Swapping residues in a nanobody against a bacterial DUF427 protein

The target was a bacterial DUF427 domain-containing protein, or possibly one domain of it.

Target sequence: MKAVLKDIVLAESDHTEVVEKNQYFPREDVKVEYLKKSDKQYTCPWKGEATYYHIDTGDEHMDNGAWSYEDPKEKAKNIAGHVCFEKKLVME

Starting nanobody, numbered sequentially along the chain: QVQLQESGGGLVQAGGSLRLSCAASGSIGSRYSWTWYRQAPGKQREWVATMTSSGITRYASSVEGRFTLSRDNAKNTVYLQMNSLKPEDTAVYYCNLVDRRGMYWGQGTQVTVSS

Modelled complex:
Amino acid sequence: MKAVLKDIVLAESDHTEVVEKNQYFPREDVKVEYLKKSDKQYTCPWKGEATYYHIDTGDEHMDNGAWSYEDPKEKAKNIAGHVCFEKKLVME
Amino acid sequence: QVQLQESGGGLVQAGGSLRLSCAASGSIGSRYSWTWYRQAPGKQREWVATMTSSGITRYASSVEGRFTLSRDNAKNTVYLQMNSLKPEDTAVYYCNLVDRRGMYWGQGTQVTVSS
């Protein structure tokens, strides 16, 4: 499973967690240097507070293209610190 | 505004141990993640370990079983105990904090593991 913006691989993993049809990439498989904290605020009722990121590769940029739950509620502990990307970036 | 300061790096022989500290100045939010990354020369920054405000810890497979996170809430400090160090652990270690207001990075501390 990969997350790609144009020709740049943002994350690649064989061990994503699938929650609500979204692929959550383990943090160790994510290139953190491309993520910049967004001011976007969202709290999921059962997952908790989401952290949103802009994606910036130097050549390409996408506002709010990724998110994570850094300290999720009990039912979402399996995705703690995992990074999810906009579905159009995610492939095989 | 939060500032992070790493300390505890240095030169150690393979098989040895070091304890890194990351102290936060200023007020941090009640919900956060505190992460160590490392970067060796010519390589991309690599995730090492994360501790959440609720106490969940996770480790990269390359360090699991050898590295342990702990924290002192009174001092706003997280610690990375590094045991059984290998030359491959040589890197600049960076502290990262994410809370609802921002993402903060320290300036890094050098760890060098000699054979």

All structures and outcomes here were computed predictions, and none was measured in a laboratory.

The first step swapped the nanobody's Thr57 to Ala in CDR2 and Met103 to Glu in CDR3. Thr57 had no lasting contact with the target, while Met103 lay against target Tyr53. Predicted affinity was much lower than that of the starting design, which remained the running best. The variant could not be placed on the target with confidence, so there were no new contacts to explain the loss.

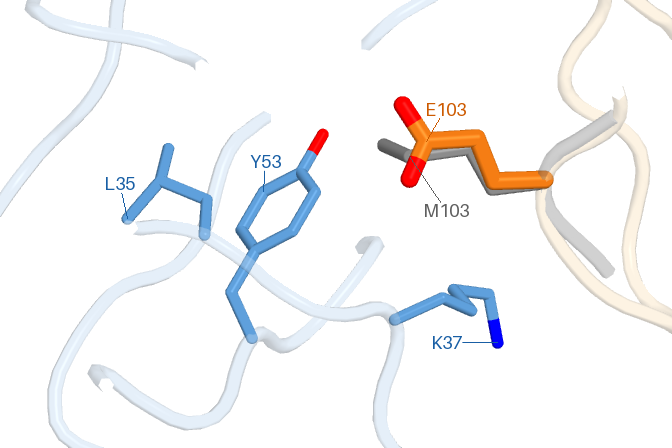
Met103 to Glu near target Leu35, Lys37 and Tyr53, with the old side chain in gray, the new one in orange and target residues in blue. These views use one predicted model apiece and draw its polar contacts as dashes; the text counts only contacts that most of the models share.

The second step made two CDR2 swaps, Ile56 to Pro and Arg58 to Lys. Ile56 had rested on target Lys77, and Arg58 on target Ala80. The pair was predicted to weaken binding, and no reliable pose emerged. Proline may have strained the backbone, and lysine, though still positive, lacks the flat guanidinium group with which arginine packs and forms hydrogen bonds.

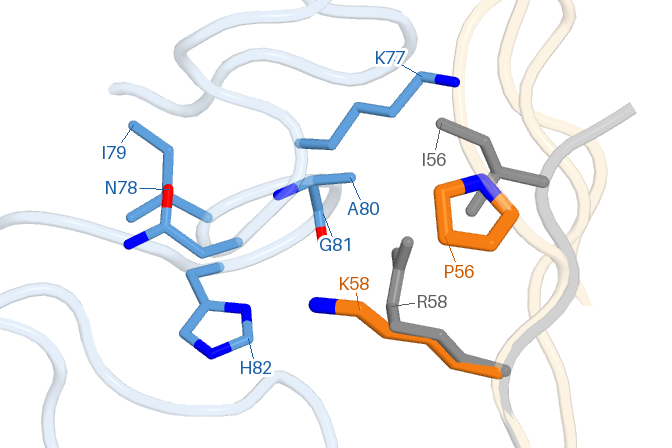
Arg58 to Lys and Ile56 to Pro beside target residues Lys77 through His82.

Next came Thr52 to Lys in CDR2 and Asp99 to Tyr in CDR3. Thr52 had packed against target Glu70 and Asp71 and hydrogen-bonded to the latter, whereas Asp99 only grazed target Lys37. This variant was a poorer predicted binder, with an uncertain placement. A positive charge might seem to suit two acids, but lysine may have been too long for so close a contact.

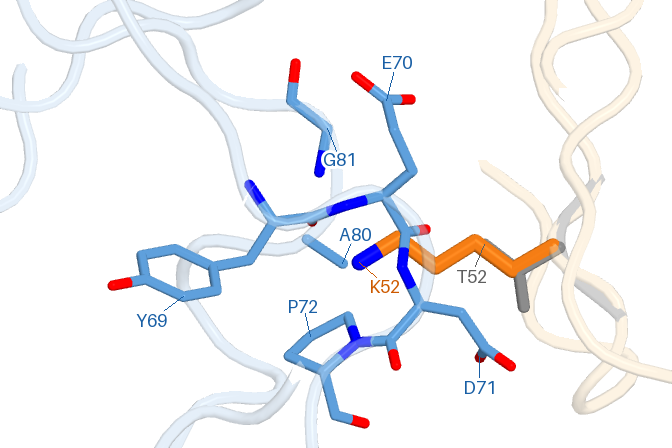
Thr52 to Lys near target Tyr69, Glu70, Asp71 and Pro72.

The fourth step combined Thr52 to Ser with Arg101 to Thr and Met103 to Glu. Thr52 sat against target Glu70 and Asp71, Met103 met target Tyr53, and Arg101 in CDR3 had no regular partner. Predicted affinity was far lower. Without a trustworthy pose, the loss could not be traced to any particular swap.

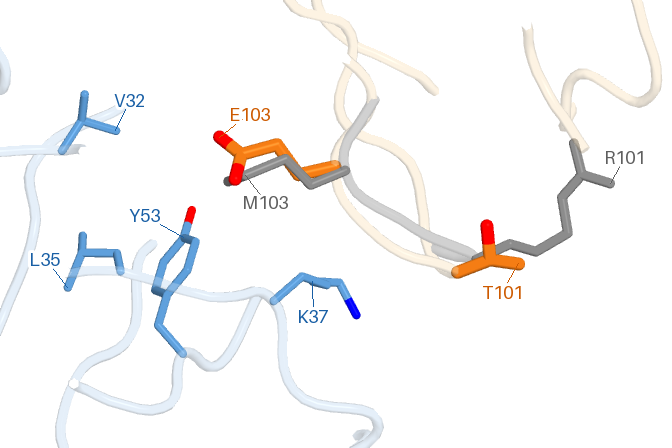
Met103 to Glu and Arg101 to Thr with target Val32, Leu35, Lys37 and Tyr53.

The fifth step swapped Ser33 to Arg in CDR1 and Val98 to Tyr in CDR3. Ser33 had packed against target Glu70 and formed a hydrogen bond with it, and Val98 had brushed target Thr51 and Glu70. These swaps were predicted to weaken binding greatly, and the complex was left unresolved. Both added bulk near Glu70, so crowding may have outweighed any attraction between arginine and the acid.

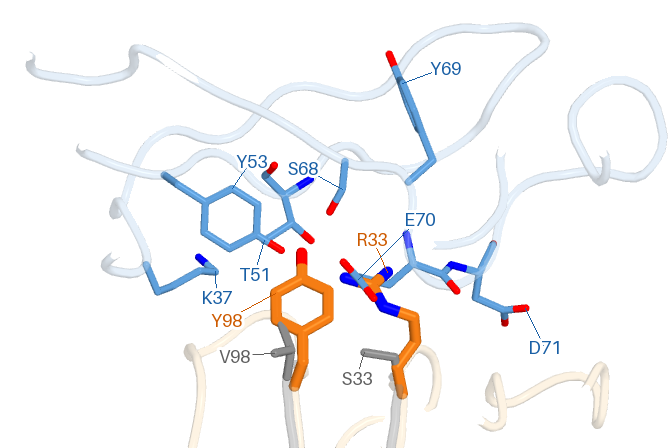
Val98 to Tyr and Ser33 to Arg near target Lys37, Thr51, Glu70 and Asp71.

The sixth step brought Ser54 to Ile in CDR2, with Arg100 to Glu and Met103 to Phe in CDR3. Ser54 had hydrogen-bonded to target Asp71 through both side chain and backbone. Arg100 lightly touched target Lys37, Gln41 and Glu49, and Met103 leaned on target Tyr53. The result was a much poorer predicted binder with no dependable pose. Isoleucine has no hydroxyl to offer Asp71, and a glutamate near Glu49 could have been repelled.

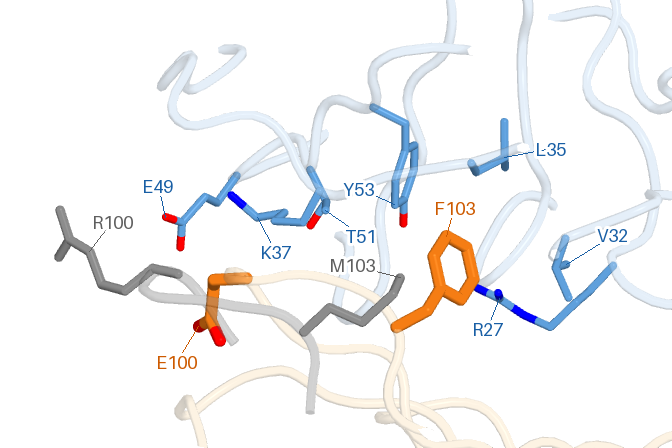
Met103 to Phe and Arg100 to Glu with target Lys37, Glu49, Thr51 and Tyr53.

In the seventh step, Ser54 to Arg was paired with Arg58 to Asn, replacing a hydrogen-bond donor to target Asp71 and the side chain lying on target Ala80. Predicted affinity was lower, and the variant found no convincing position. Arginine may have been too long to reproduce the serine's close bond, and asparagine too short to cover Ala80.

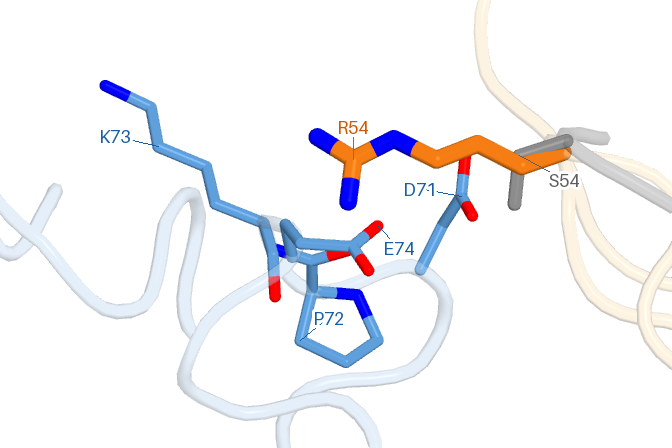
Ser54 to Arg beside target Asp71, Pro72, Lys73 and Glu74.

The eighth step swapped Ser33 to Asn, Arg58 to Leu and Asp99 to Ala. The old residues had, respectively, bonded to target Glu70, packed against target Ala80 and skimmed target Lys37. Binding was predicted to weaken sharply, and the binding geometry was unclear. Even asparagine may have been too large at position 33, while leucine gave up arginine's reach and charge.

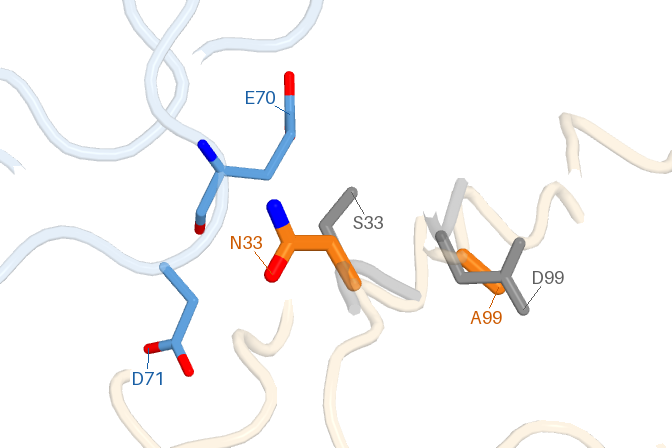
Ser33 to Asn and Asp99 to Ala with target Glu70 and Asp71.

The ninth step introduced Thr52 to Val, Ser54 to Leu and Arg100 to Ile. Thr52 and Ser54 had both hydrogen-bonded to target Asp71, and Arg100 had made glancing contact with target Lys37, Gln41 and Glu49. This was a poorer predicted binder, again without a credible pose. Hydrocarbon side chains probably left the Asp71 carboxylate short of partners, which is costly when a charge is also shielded from water.

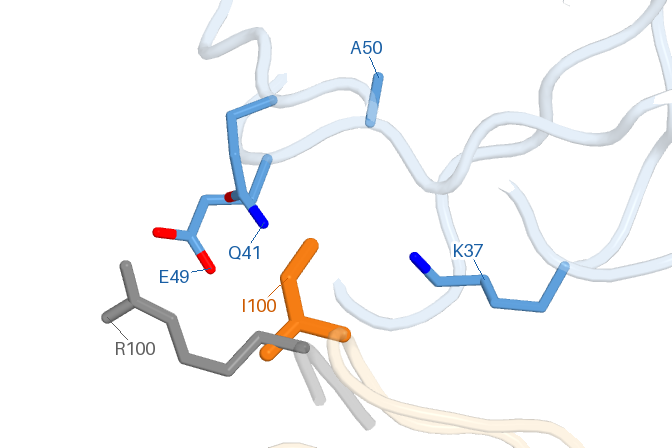
Arg100 to Ile near target Lys37, Gln41, Glu49 and Ala50.

The tenth step made the swaps Ser33 to Asp, Ser54 to Arg and Ile56 to Tyr, at residues that had contacted target Glu70, Asp71 and Lys77, respectively. Predicted affinity was markedly lower, and no placement could be trusted. Aspartate would have set one negative charge against another at Glu70, and the larger side chains may have crowded CDR2.

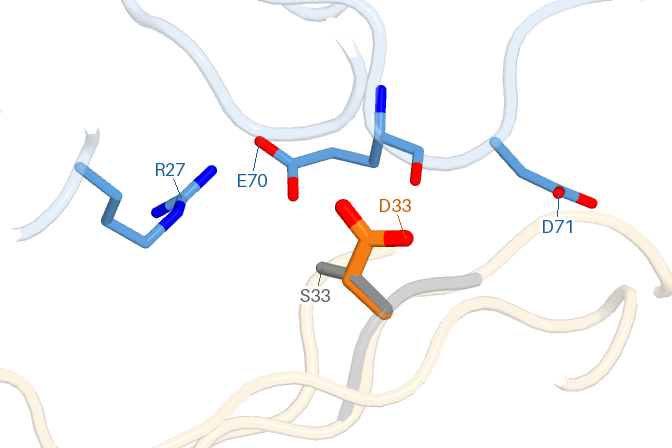
Ser33 to Asp with target Arg27, Glu70 and Asp71.

The eleventh step joined Tyr32 to Phe in CDR1 with Arg58 to Asn. Tyr32 had only just reached target Asp71, while Arg58 rested on target Ala80. The swaps were predicted to weaken binding and gave no firm pose, so the starting design was still the running best. Since the first removed only a hydroxyl from a marginal contact, losing Arg58 seemed the likelier cause.

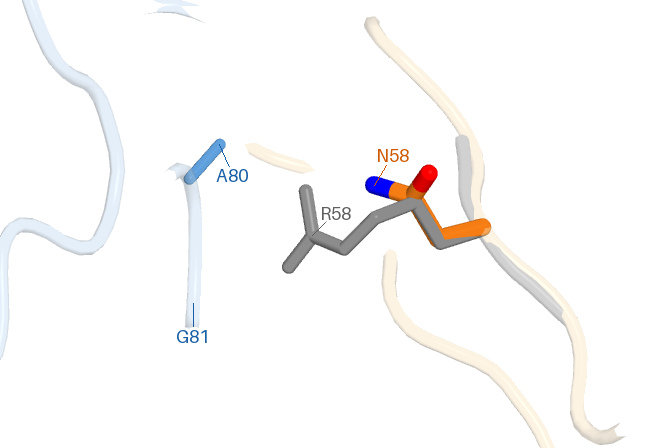
Arg58 to Asn beside target Ala80 and Gly81.

The twelfth step swapped Ser33 to Ala, Thr52 to Ser and Met103 to Glu. Ser33 had hydrogen-bonded to target Glu70, Thr52 had packed on Glu70 and Asp71 and bonded to the latter, and Met103 had lain against target Tyr53. Predicted affinity was much higher, and this variant became the running best.

Ala33 still packed against Glu70, and Ser52 kept its packing and hydrogen bond with Asp71. Glu103 now lay against target Lys37 and bonded to its backbone. Elsewhere in the nanobody, Arg58 gained a salt bridge with Glu70 and a hydrogen bond to its backbone, and Ser61 bonded to target Glu28. Arg31 lost a salt bridge with Asp71, and Ser54 lost its backbone bond to that residue. Trimming positions 33 and 52 may have let Glu70 pair with Arg58. Ser52 and Glu103 had fared badly alongside Thr101 in the fourth step, so their value apparently depended on context, and no single swap could take the credit.

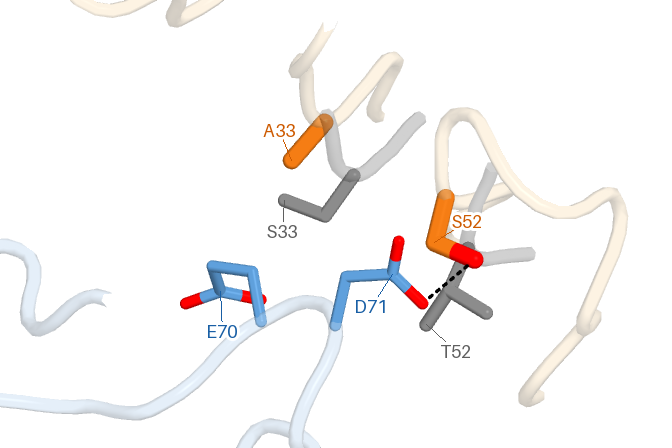
Thr52 to Ser and Ser33 to Ala with target Glu70 and Asp71.

The thirteenth step swapped Arg31 to Lys in CDR1, with Ser53 to Asn and Arg58 to Asn in CDR2. Arg31 had packed against target Glu49, and Ser53 had bonded to target Asp71. Arg58, though close to the like charge of target Arg27, had held target Glu70 and Ala80 through backbone hydrogen bonds, a salt bridge and packing. The variant was a far poorer predicted binder than the running best, and its pose was in doubt. Asparagine probably could not replace that network at position 58, though the other swaps may have contributed.

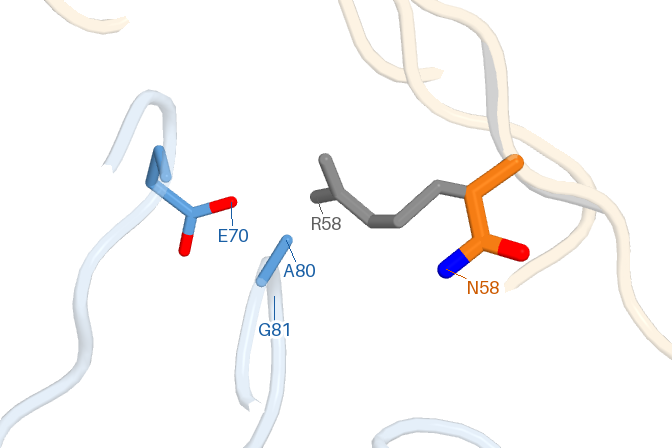
Arg58 to Asn with target Glu70, Ala80 and Gly81.

The fourteenth step made Ser52 to Thr and Glu103 to Val. Both old residues had combined packing with a hydrogen bond, Ser52 at target Asp71 and Glu103 at target Lys37. Predicted affinity was much lower, with no well-defined complex. The restored methyl group may have crowded the rearranged contacts, and valine could not accept a hydrogen bond from the Lys37 backbone.

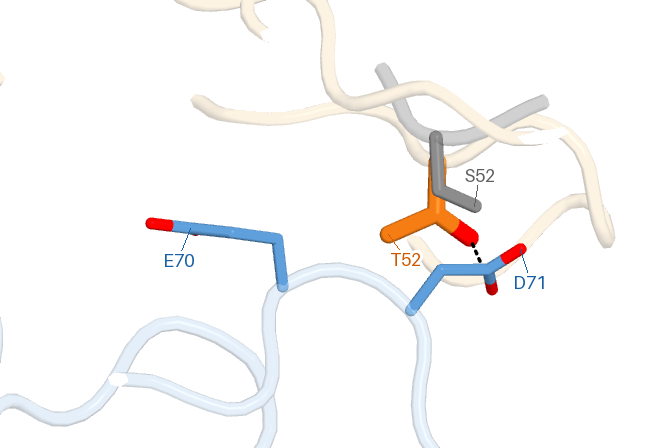
Ser52 to Thr beside target Glu70 and Asp71.

The fifteenth step swapped Gly29 to Ser in CDR1 and Ile56 to Ser in CDR2. Gly29 had no persistent target contact, and Ile56 had packed against target Lys77. The pair was predicted to strengthen binding and was carried forward in the running best. Ser29 stayed clear of the target, Ser56 merely grazed target Asp71, and Ser52 lost its hydrogen bond to that residue. These contacts did not explain the gain. A small polar residue may have suited the charged surroundings of position 56, or Ser29 may have steadied its loop.

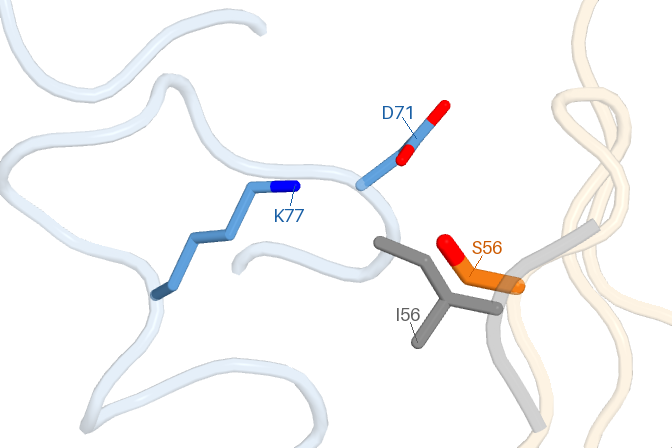
Ile56 to Ser near target Asp71 and Lys77.

The sixteenth step brought Arg31 to Ile, Ala33 to Pro and Ser56 to Arg. Arg31 had formed a salt bridge with target Glu49, Ala33 had rested on target Glu70, and Ser56 had brushed target Asp71. This was a much poorer predicted binder than the running best and could not be positioned reliably. Isoleucine could not keep the salt bridge, proline may have distorted CDR1, and arginine returned bulk to position 56.

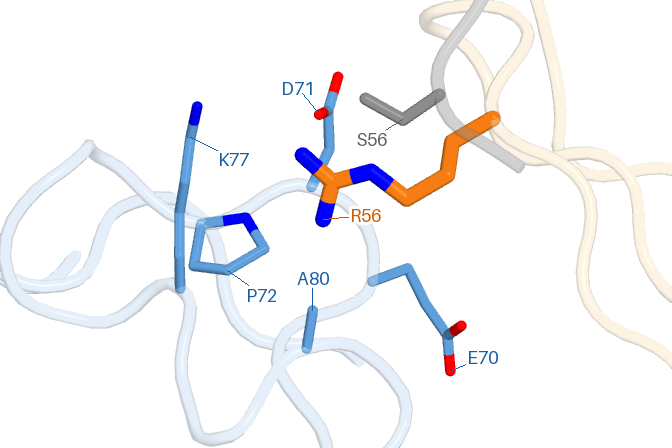
Ser56 to Arg near target Glu70, Asp71, Pro72, Lys77 and Ala80.

The seventeenth step swapped Ala33 to Ser and Val98 to Thr, residues that had packed against target Glu70 and Lys37, respectively. Although each swap only introduced a hydroxyl, together they were predicted to weaken binding greatly and left the pose unsettled. Serine may have disturbed the pairing of Glu70 with the nanobody's Arg58, or threonine may have suited the hydrocarbon stem of Lys37 less well.

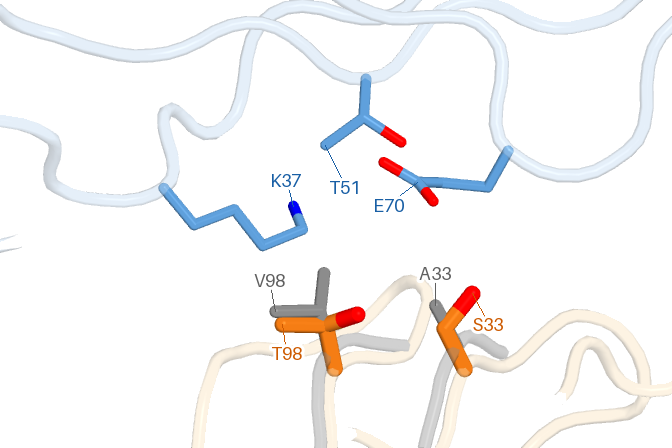
Ala33 to Ser and Val98 to Thr with target Lys37, Thr51 and Glu70.

The eighteenth step made Ser53 to Val and Arg58 to His. Ser53 had only a slight contact with target Asp71, whereas Arg58 bound target Glu70 by a salt bridge and a backbone hydrogen bond and lay across target Ala80 and Gly81. Predicted affinity was far lower, and no secure pose was found. Histidine, shorter and mostly uncharged at neutral pH, was probably a poor substitute for arginine.

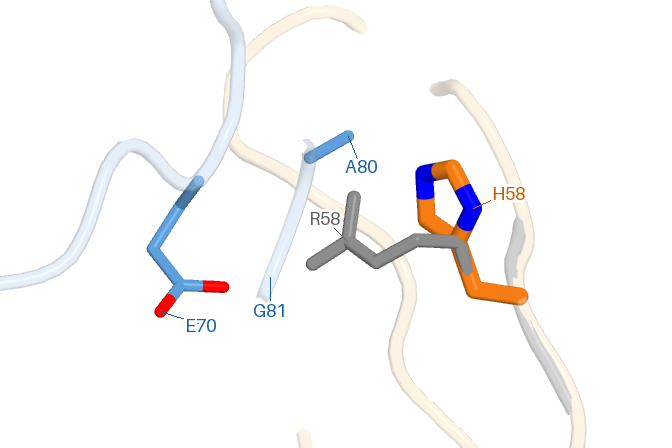
Arg58 to His beside target Glu70, Ala80 and Gly81.

The best design overall came from the fifteenth step and carried Gly29 to Ser, Ser33 to Ala, Thr52 to Ser, Ile56 to Ser and Met103 to Glu. Its predicted affinity was much higher than at the start, although the modelled interface was only moderately certain.

Final nanobody: QVQLQESGGGLVQAGGSLRLSCAASGSISSRYAWTWYRQAPGKQREWVATMSSSGSTRYASSVEGRFTLSRDNAKNTVYLQMNSLKPEDTAVYYCNLVDRRGEYWGQGTQVTVSS

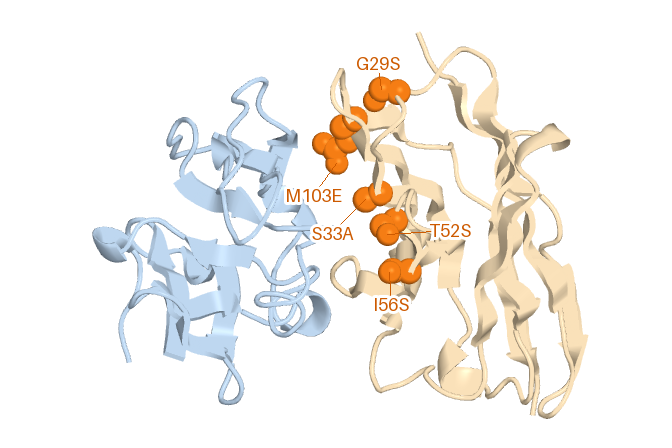
The whole final complex, with the target in pale blue, the nanobody in pale orange and the side chains that differ from the start as orange spheres.

The predictions favored arginine at nanobody position 58, where it paired with target Glu70 and covered Ala80 and Gly81. Around target Glu70 and Asp71 they favored small side chains, namely Ala33 and serines at 52, 54 and 56, with Ser54 supplying a hydrogen bond. Nanobody Arg31 and Arg100 formed salt bridges with target Glu49, while Val98 and Glu103 packed against target Lys37, the glutamate also bonding to its backbone. The unchanged framework completed the interface, with Tyr37 and Arg45 on target Val32, Gln44 at target Lys31 and Glu33, Trp47 on target Arg27 and Glu28, and Ser61 bonded to Glu28.

Because swaps always came in groups, the preference at any one position remained an inference. With that caution, the predictions argued against replacing Arg58, removing the positive charges near target Glu49, or putting proline at 33 or 56. They also disfavored bulky or acidic side chains at 33, and long or hydrophobic ones at 52 and 54, beside the target's Glu70 and Asp71.